Designing an antibody Fv against the exodeoxyribonuclease 7 small subunit

The target is the small subunit of bacterial exodeoxyribonuclease 7: MKFEDGLKKLENIVKTLDDGKIPLDEALNLFKEGLALTKELSKRLDEIEKKVEILIKKEDDVIEKKPFLQEE

The starting binder is an antibody Fv: VH: QVQLVQSGAEVKKPGSSVKVSCKASGYTSKLFLMHWVRQAPGQGLEWMGVISLGDGETDYNQRFKGRVTITADESTSTAYMELSSLRSEDTAVYYCARSLALLPYFLYWGQGTLVTVSS VL: DIVMTQTPLSLSVTPGQPASISCRSSRSLLDDFNFNDLHWYLQKPGQSPQLLIYKASDQQIGVPDRFSGSGSGTDFTLKISRVEAEDVGVYYCSQSLEYPITFGQGTKLEIK

Backbone model:
Amino acid sequence: MKFEDGLKKLENIVKTLDDGKIPLDEALNLFKEGLALTKELSKRLDEIEKKVEILIKKEDDVIEKKPFLQEE
Amino acid sequence: QVQLVQSGAEVKKPGSSVKVSCKASGYTSKLFLMHWVRQAPGQGLEWMGVISLGDGETDYNQRFKGRVTITADESTSTAYMELSSLRSEDTAVYYCARSLALLPYFLYWGQGTLVTVSS
Amino acid sequence: DIVMTQTPLSLSVTPGQPASISCRSSRSLLDDFNFNDLHWYLQKPGQSPQLLIYKASDQQIGVPDRFSGSGSGTDFTLKISRVEAEDVGVYYCSQSLEYPITFGQGTKLEIK
């Protein structure tokens, strides 16, 4: 599922909690849902970051000898 | 404190209709959904449908083939379930149950309303 | 419709002993964020159902710690570490992944 849909759900959770009028039991459950969703979204961001690091390393392996040889 | 208080038991004849009410006390909000769940004697739970208290949108279990109508009156904090063309197999306890749209499970339930359909 | 299947349908337990109830769904109950839309309810004699466990493993506030939930996807388990007299009733699993919301057949727990 799209990362953006997760952010939208988290935004709705935060807005609902910020209302300050929902009953405590539902607020606690909603807060726990928000925390769990934040962890899942953070995990997906970490996976994206690792893929970007791999791509950057491939670019460095292909190009980096040329710049070093020309510097001095 | 949230409470869901339902209307009293009813005895109905086949072919008639019943309308069960469910009044929410304590906090209620447009963020909530009101569900209806029934239980025939000695049987399990059967979901009938839901109304969004925010926009009035409904969704119904197709097993009822349009015999169920769920409505809500925000001014009285009351939801209603009407079941038409009653049959003897509609004899059951009818529960209202509330959820947040974001948390679709039933934390609060009404006390149940027994509807008996007999000649 | 997602079909929910509970086993056993009846359970007789000596007080102080553990109990375990299985719930299987006809389709995976994982949502897009790897959360399970599976919940457990207890209906004590003469009462409305009450929520015990939500999202497969989260214990509802006010529910004794002896109740725990586990499982993922299509296979779920409710465990009672030490059954007490007040635990008598019918246990239902339920899915809320899609409408219509559906329940298992129920598991009746009795004290032996």

The site is mostly helical. Its hydrophobic residues, including target Ile13, Ile22, Leu30 and Leu37, lie among polar and charged ones such as Lys9, Asp25, Glu26 and Asn29. Numbering is sequential along each chain and follows no antibody scheme. All structures and binding changes here are computed predictions, not observations.

Is the heavy-chain p.Tyr105His/p.Tyr108Ser candidate a weaker or stronger partner for the target? In CDR-H3, Tyr105 hydrogen-bonds to target Asn29 and Tyr108 rests against target Glu26. Much weaker, the prediction suggests. No reliable bound arrangement emerges, so lost tyrosine contacts are only a possible cause. The starting design stays.

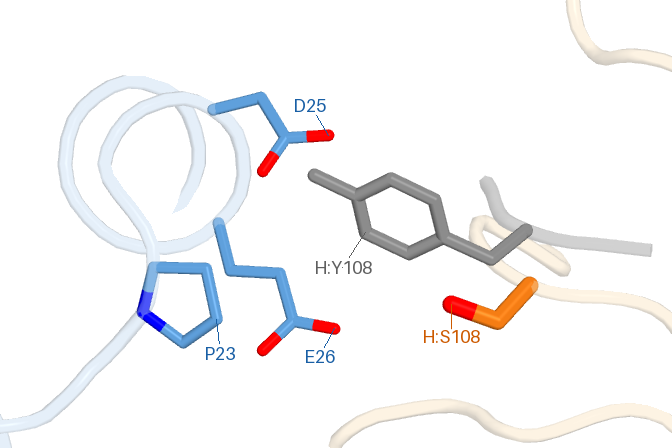
Heavy-chain p.Tyr108Ser is shown near target Pro23, Asp25 and Glu26, with the old side chain gray, the new one orange and target residues blue. Here and below, any dashes link polar atoms that lie close in one sampled model; the text goes by what most predictions agree on, which may be fewer bonds.

How does predicted affinity change with heavy-chain p.Leu107Asn and light-chain p.Gln59Arg? The leucine lies against target Asp25 and Glu26, while the glutamine grazes target Lys32. It falls sharply, and both swaps are dropped. The complex cannot be modelled with confidence, so contacts offer no explanation.

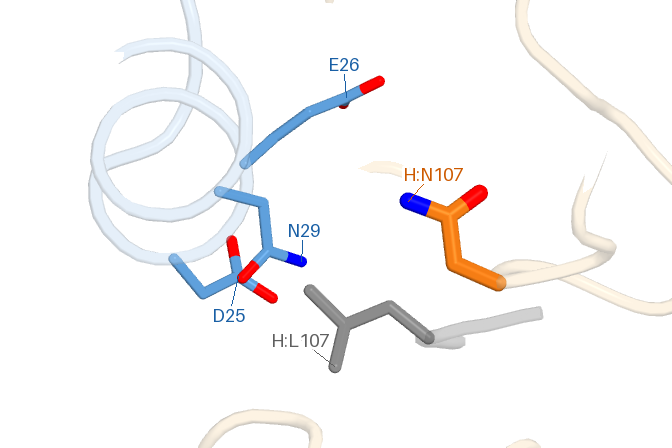
Heavy-chain p.Leu107Asn is shown near target Asp25, Glu26 and Asn29.

What consequence does heavy-chain p.Leu31Gln/p.Ala101Lys have for binding? Leu31 in CDR-H1 touches target Thr16, and Ala101 in CDR-H3 has no lasting contact. Predicted binding becomes stronger, making this the best design so far. The glutamine still touches target Thr16, the lysine finds no partner, and heavy-chain Phe32 gains target Ile22. These small changes do not clearly explain the gain.

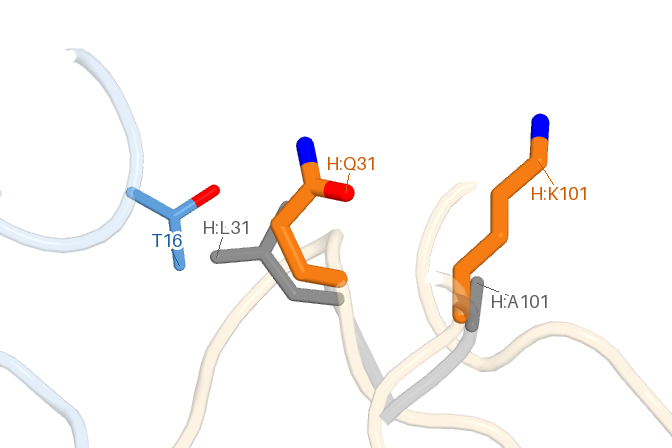
Heavy-chain p.Leu31Gln/p.Ala101Lys is shown with target Thr16.

Is heavy-chain p.Leu102Gln/p.Leu103Val/p.Leu107Ile with light-chain p.Phe33Asp an upgrade? The CDR-H3 leucines together cover target Asn12, Ile13, Asp25, Glu26, Asn29, Leu30 and Glu33; the CDR-L1 phenylalanine meets target Asp5, Gly6 and Leu37. No, it is a large predicted downgrade and is set aside. The aspartate forms salt bridges with target Lys9 and Arg44, but each heavy-chain replacement reaches less of the target. The new charge pairs apparently cannot repay the lost packing.

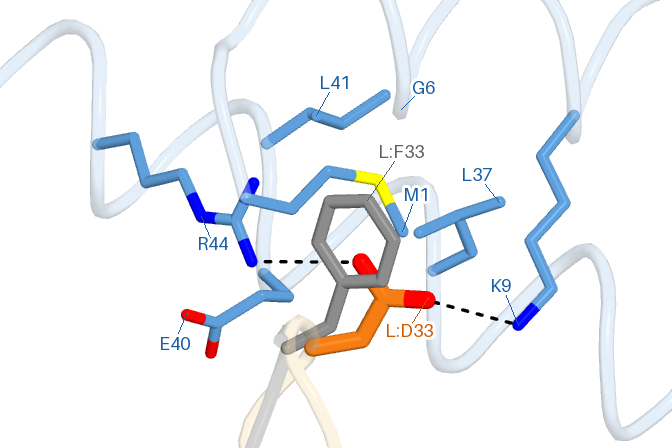
Light-chain p.Phe33Asp is shown near target Met1, Lys9, Leu37 and Arg44.

Do heavy-chain p.Ser29Pro and light-chain p.Tyr54Trp make a weaker or stronger partner? The CDR-H1 serine brushes target Lys21, and the framework tyrosine hydrogen-bonds to target Asn29. Apparently neither, as modelled, so the swaps are not kept. Proline contacts target Lys21 and Ile22, while tryptophan covers target Asn29 and Lys32 without the hydrogen bond. Added packing may offset that loss and the contacts shed by heavy-chain Tyr27.

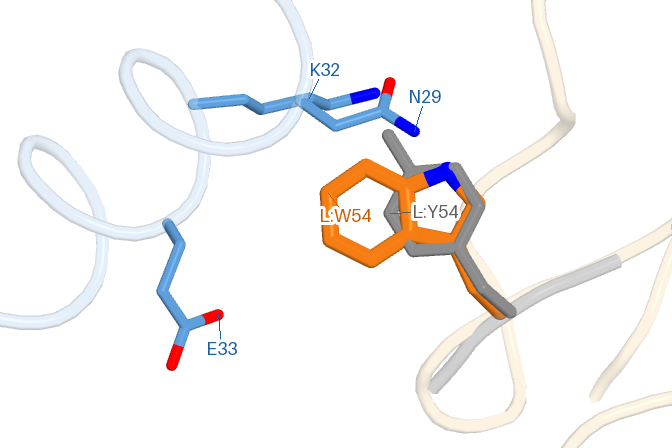
Light-chain p.Tyr54Trp is shown near target Asn29, Lys32 and Glu33.

What happens to predicted affinity with heavy-chain p.Ser52Ala/p.Leu102Asp and light-chain p.Phe35Met? The serine has no stable contact, the leucine meets target Asn12, Ile13 and Leu30, and the phenylalanine covers target Ala36 and Leu37. It rises, and all three swaps carry forward. Alanine finds no partner and methionine covers the same patch as before. The aspartate lies against target Lys9 and Ile13 and hydrogen-bonds to target Asn12. Heavy-chain Gln31 now bonds to that asparagine too, and heavy-chain Tyr108 to target Asp25. This polar network plausibly helps, though no single swap can be credited.

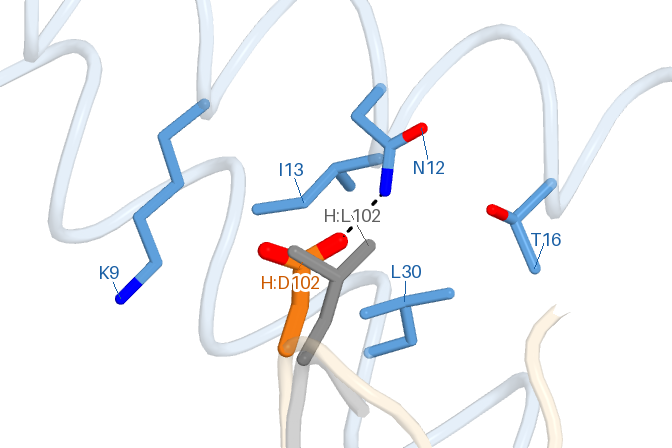
Heavy-chain p.Leu102Asp is shown near target Lys9, Asn12, Ile13 and Leu30.

What does heavy-chain p.Asp102Leu/p.Leu103Ala/p.Leu107Phe do to binding? Asp102 bonds to target Asn12, Leu103 covers target Asn29, Leu30 and Glu33, and Leu107 meets target Asp25 and Glu26. Modelled binding becomes weaker, so the best design so far stands. The alanine hardly reaches the target, both bonds to target Asn12 vanish, and the phenylalanine touches target Asn29, which loses its bond to heavy-chain Tyr105. Lost packing and hydrogen bonds probably both contribute.

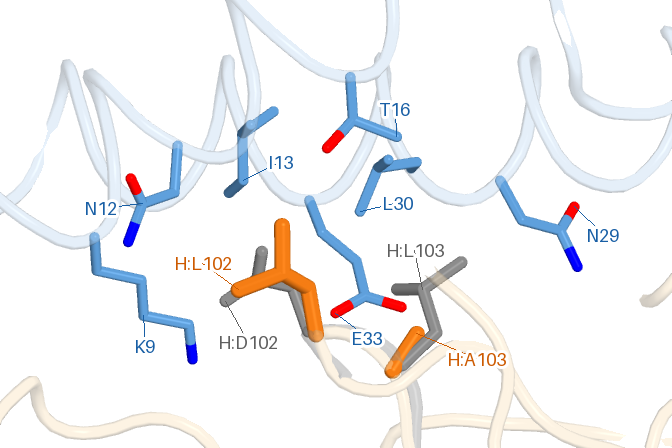
Heavy-chain p.Asp102Leu/p.Leu103Ala is shown near target Asn12, Ile13, Leu30 and Glu33.

Is heavy-chain p.Leu100Gly with light-chain p.Lys55Ser an upgrade? The leucine sits against target Ile22 and Glu26; the CDR-L2 lysine pairs with target Glu33, though near the like charge of target Lys9. No, a steep downgrade is predicted, and neither swap stays. Neither new residue holds a contact, and heavy-chain Gln31 and Phe32 lose contacts too. Removing packing and a salt bridge likely outweighs any relief from repulsion.

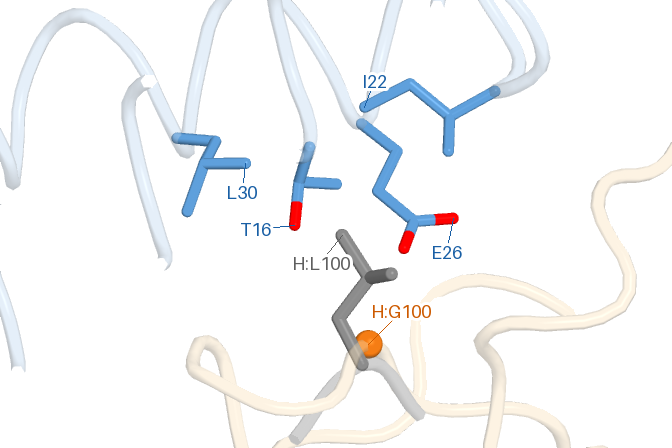
Heavy-chain p.Leu100Gly is shown near target Thr16, Ile22, Glu26 and Leu30.

Is a candidate with heavy-chain p.Tyr108Lys and light-chain p.Asp32Ile/p.Tyr54Gln a weaker or stronger partner? The old residues hydrogen-bond to target Asp25, Arg44 (through backbone) and Asn29 respectively, and heavy-chain Tyr108 also covers target Pro23 and Glu26. Far weaker, by prediction, and it is discarded. Lysine pairs with target Asp25 and glutamine still bonds to target Asn29, but the backbone bond and both rings' packing disappear. Polar links alone seem a poor substitute for these tyrosines.

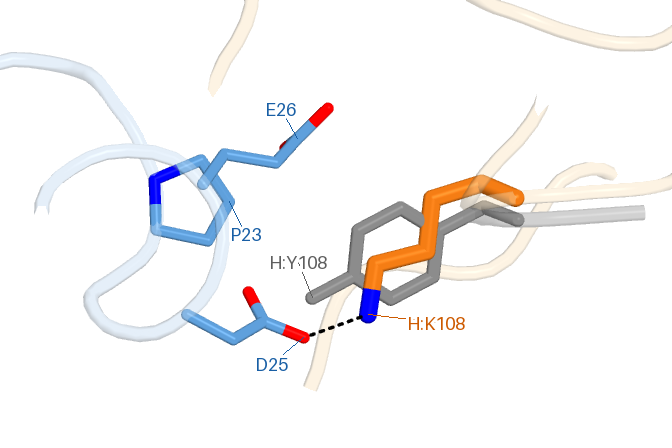
Heavy-chain p.Tyr108Lys is shown near target Pro23, Asp25 and Glu26.

How does predicted affinity respond to heavy-chain p.Tyr27Ser/p.Ser29Leu/p.Tyr105Lys/p.Leu107Val? Tyr27 lies along the target's Lys21–Pro23 loop, Ser29 touches target Lys21, Tyr105 bonds to target Asn29, and Leu107 meets target Asp25 and Glu26. It falls steeply, and nothing carries forward. Leucine reaches the loop and lysine preserves the bond, but serine and valine only skim the target, and the bonds to target Asn12 go. Losing the ring against the loop may be part of the cost.

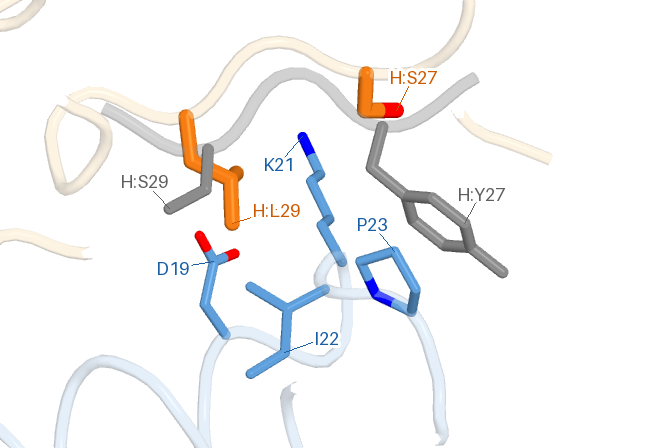
Heavy-chain p.Tyr27Ser/p.Ser29Leu is shown near target Asp19, Lys21, Ile22 and Pro23.

What consequence do heavy-chain p.Asp102Gly and light-chain p.Phe33Ile/p.Asn34Ser have? The aspartate bonds to target Asn12, the phenylalanine spans target Met1, Asp5, Gly6 and Leu37, and the asparagine bonds to target Glu40. Computed binding becomes much weaker, so the swaps are dropped. Glycine and serine make only glancing contact, and isoleucine touches target Leu37 and Glu40 but misses the N-terminal residues. The smaller residues probably lack the necessary reach.

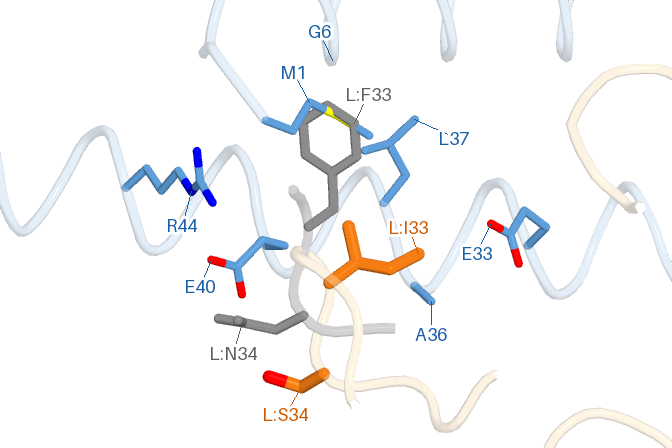
Light-chain p.Phe33Ile/p.Asn34Ser is shown near target Met1, Gly6, Leu37 and Glu40.

Is heavy-chain p.Leu107Thr with light-chain p.Asp32Glu an upgrade? The leucine contacts target Asp25 and Glu26; the aspartate touches target Met1 and shares a backbone hydrogen bond with target Arg44. No, more of a predicted sidegrade, and it is not adopted. Threonine retains target Glu26, while glutamate keeps the backbone bond, touches target Lys2 and approaches the like-charged target Asp5. New contacts with target Asp25 elsewhere may compensate as heavy-chain Tyr105 loses its hydrogen bond.

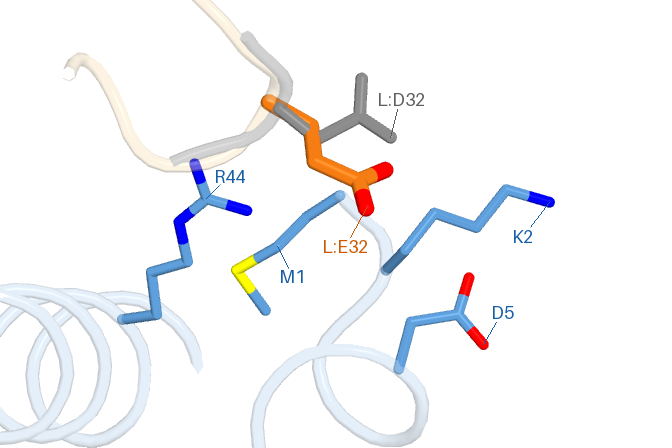
Light-chain p.Asp32Glu is shown near target Met1, Lys2, Asp5 and Arg44.

Do heavy-chain p.Phe32Tyr and light-chain p.Met35Asn/p.Tyr54Trp give a weaker or stronger partner? The phenylalanine touches target Ile22, the methionine covers target Ala36 and Leu37, and light-chain Tyr54 bonds to target Asn29. Weaker, it appears from the prediction, leaving the best design so far unchanged. The new tyrosine bonds to target Glu26, but asparagine leaves the hydrophobic patch. Since the tryptophan was tolerated earlier with the same contacts, that uncovered patch is a likelier cause.

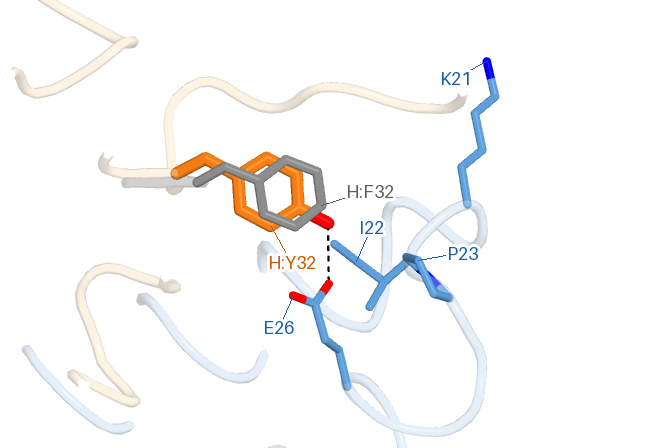
Heavy-chain p.Phe32Tyr is shown near target Lys21, Ile22, Pro23 and Glu26.

What change in predicted affinity follows heavy-chain p.Arg98Gln/p.Asp102Leu? Arg98 forms a salt bridge with target Glu26, and Asp102 bonds to target Asn12. It falls, and neither swap is kept. Glutamine has no steady partner, while leucine regains target Leu30 as the bonds to target Asn12 disappear. The missing salt bridge plausibly matters, although its effect is not isolated.

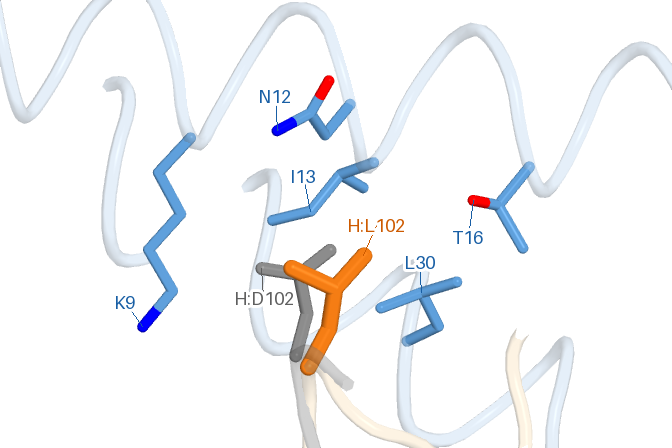
Heavy-chain p.Asp102Leu is shown near target Lys9, Asn12, Ile13 and Leu30.

How does heavy-chain p.Lys30Asp/p.Phe32Val/p.Leu53Pro/p.Leu107Ile affect binding? Lys30 and Leu53 have no lasting contacts, Phe32 touches target Ile22, and Leu107 meets target Asp25 and Glu26. Predicted binding becomes stronger, and this becomes the best design so far. The new aspartate forms a salt bridge with target Lys15, despite nearby target Asp19, and heavy-chain Asp102 now pairs with target Lys9. Valine and proline hold no contacts and isoleucine only grazes the target, so better charge matching is a reasonable explanation.

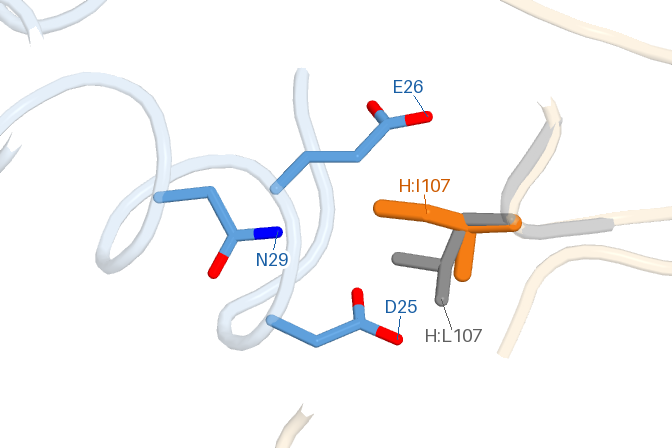
Heavy-chain p.Leu107Ile is shown near target Asp25, Glu26 and Asn29.

Is heavy-chain p.Gln31Glu/p.Glu57Asp/p.Asp102Leu with light-chain p.Asp58Asn an upgrade? Heavy-chain Gln31 and Asp102 bond to target Asn12, the aspartate also pairs with target Lys9, and the other two residues have no stable contact. No, the prediction is a sidegrade, and it is not kept. The glutamate retains contact with target Thr16, the asparagine brushes target Lys32, and leucine covers target Lys9, Asn12, Ile13 and Leu30. In this setting, broader packing may balance the lost polar bonds.

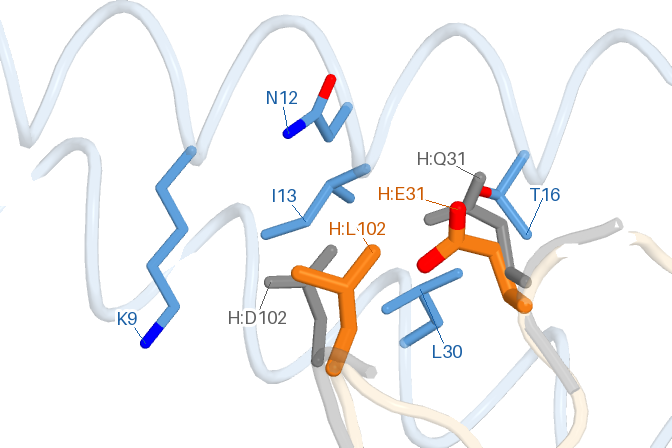
Heavy-chain p.Gln31Glu/p.Asp102Leu is shown near target Lys9, Asn12, Ile13 and Thr16.

The best design overall carries heavy-chain p.Lys30Asp/p.Leu31Gln/p.Phe32Val/p.Ser52Ala/p.Leu53Pro/p.Ala101Lys/p.Leu102Asp/p.Leu107Ile and light-chain p.Phe35Met. It is predicted to bind far better than the start, with a confidently modelled interface.

Its sequence is: VH: QVQLVQSGAEVKKPGSSVKVSCKASGYTSDQVLMHWVRQAPGQGLEWMGVIAPGDGETDYNQRFKGRVTITADESTSTAYMELSSLRSEDTAVYYCARSLKDLPYFIYWGQGTLVTVSS VL: DIVMTQTPLSLSVTPGQPASISCRSSRSLLDDFNMNDLHWYLQKPGQSPQLLIYKASDQQIGVPDRFSGSGSGTDFTLKISRVEAEDVGVYYCSQSLEYPITFGQGTKLEIK

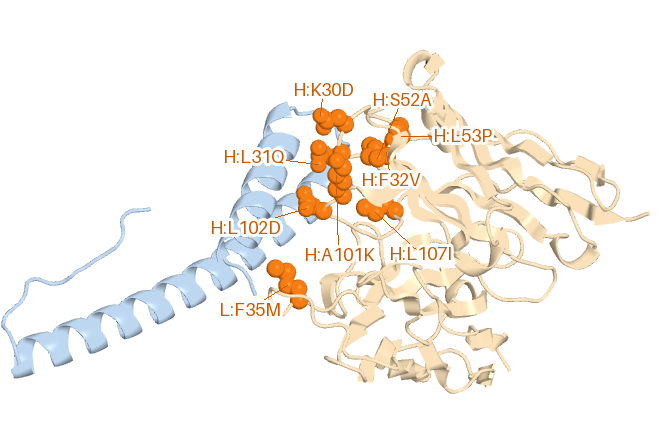
The final complex is shown with the target pale blue, the binder pale orange and side chains that differ from the start as orange spheres.

What does this target want from a binder? Because the swaps come in groups, each preference is an inference. In the heavy chain, the predictions favor a CDR-H3 with hydrophobic Leu100 and Leu103 against target Ile22 and Leu30, positive Arg98 opposite target Glu26, and Tyr105 and Tyr108 bonding to target Asn29 and Asp25. They also favor an aromatic heavy-chain Tyr27 along the target loop, polar heavy-chain Gln31 beside target Asn12, and acidic heavy-chain Asp30 and Asp102 facing target Lys15 and Lys9. Leucine can serve at heavy-chain position 102 in some combinations, and position 107 accepts leucine, isoleucine or threonine.

In the light chain, the predictions favor hydrophobic Phe33 and Met35 over target Leu37, with Asn34, Tyr54 and Lys55 supplying polar partners for target Glu40, Asn29 and Glu33. They disfavor trimming the main contact residues to glycine, alanine or serine, and trading rings that lie against the target for charged side chains, even when a new salt bridge forms.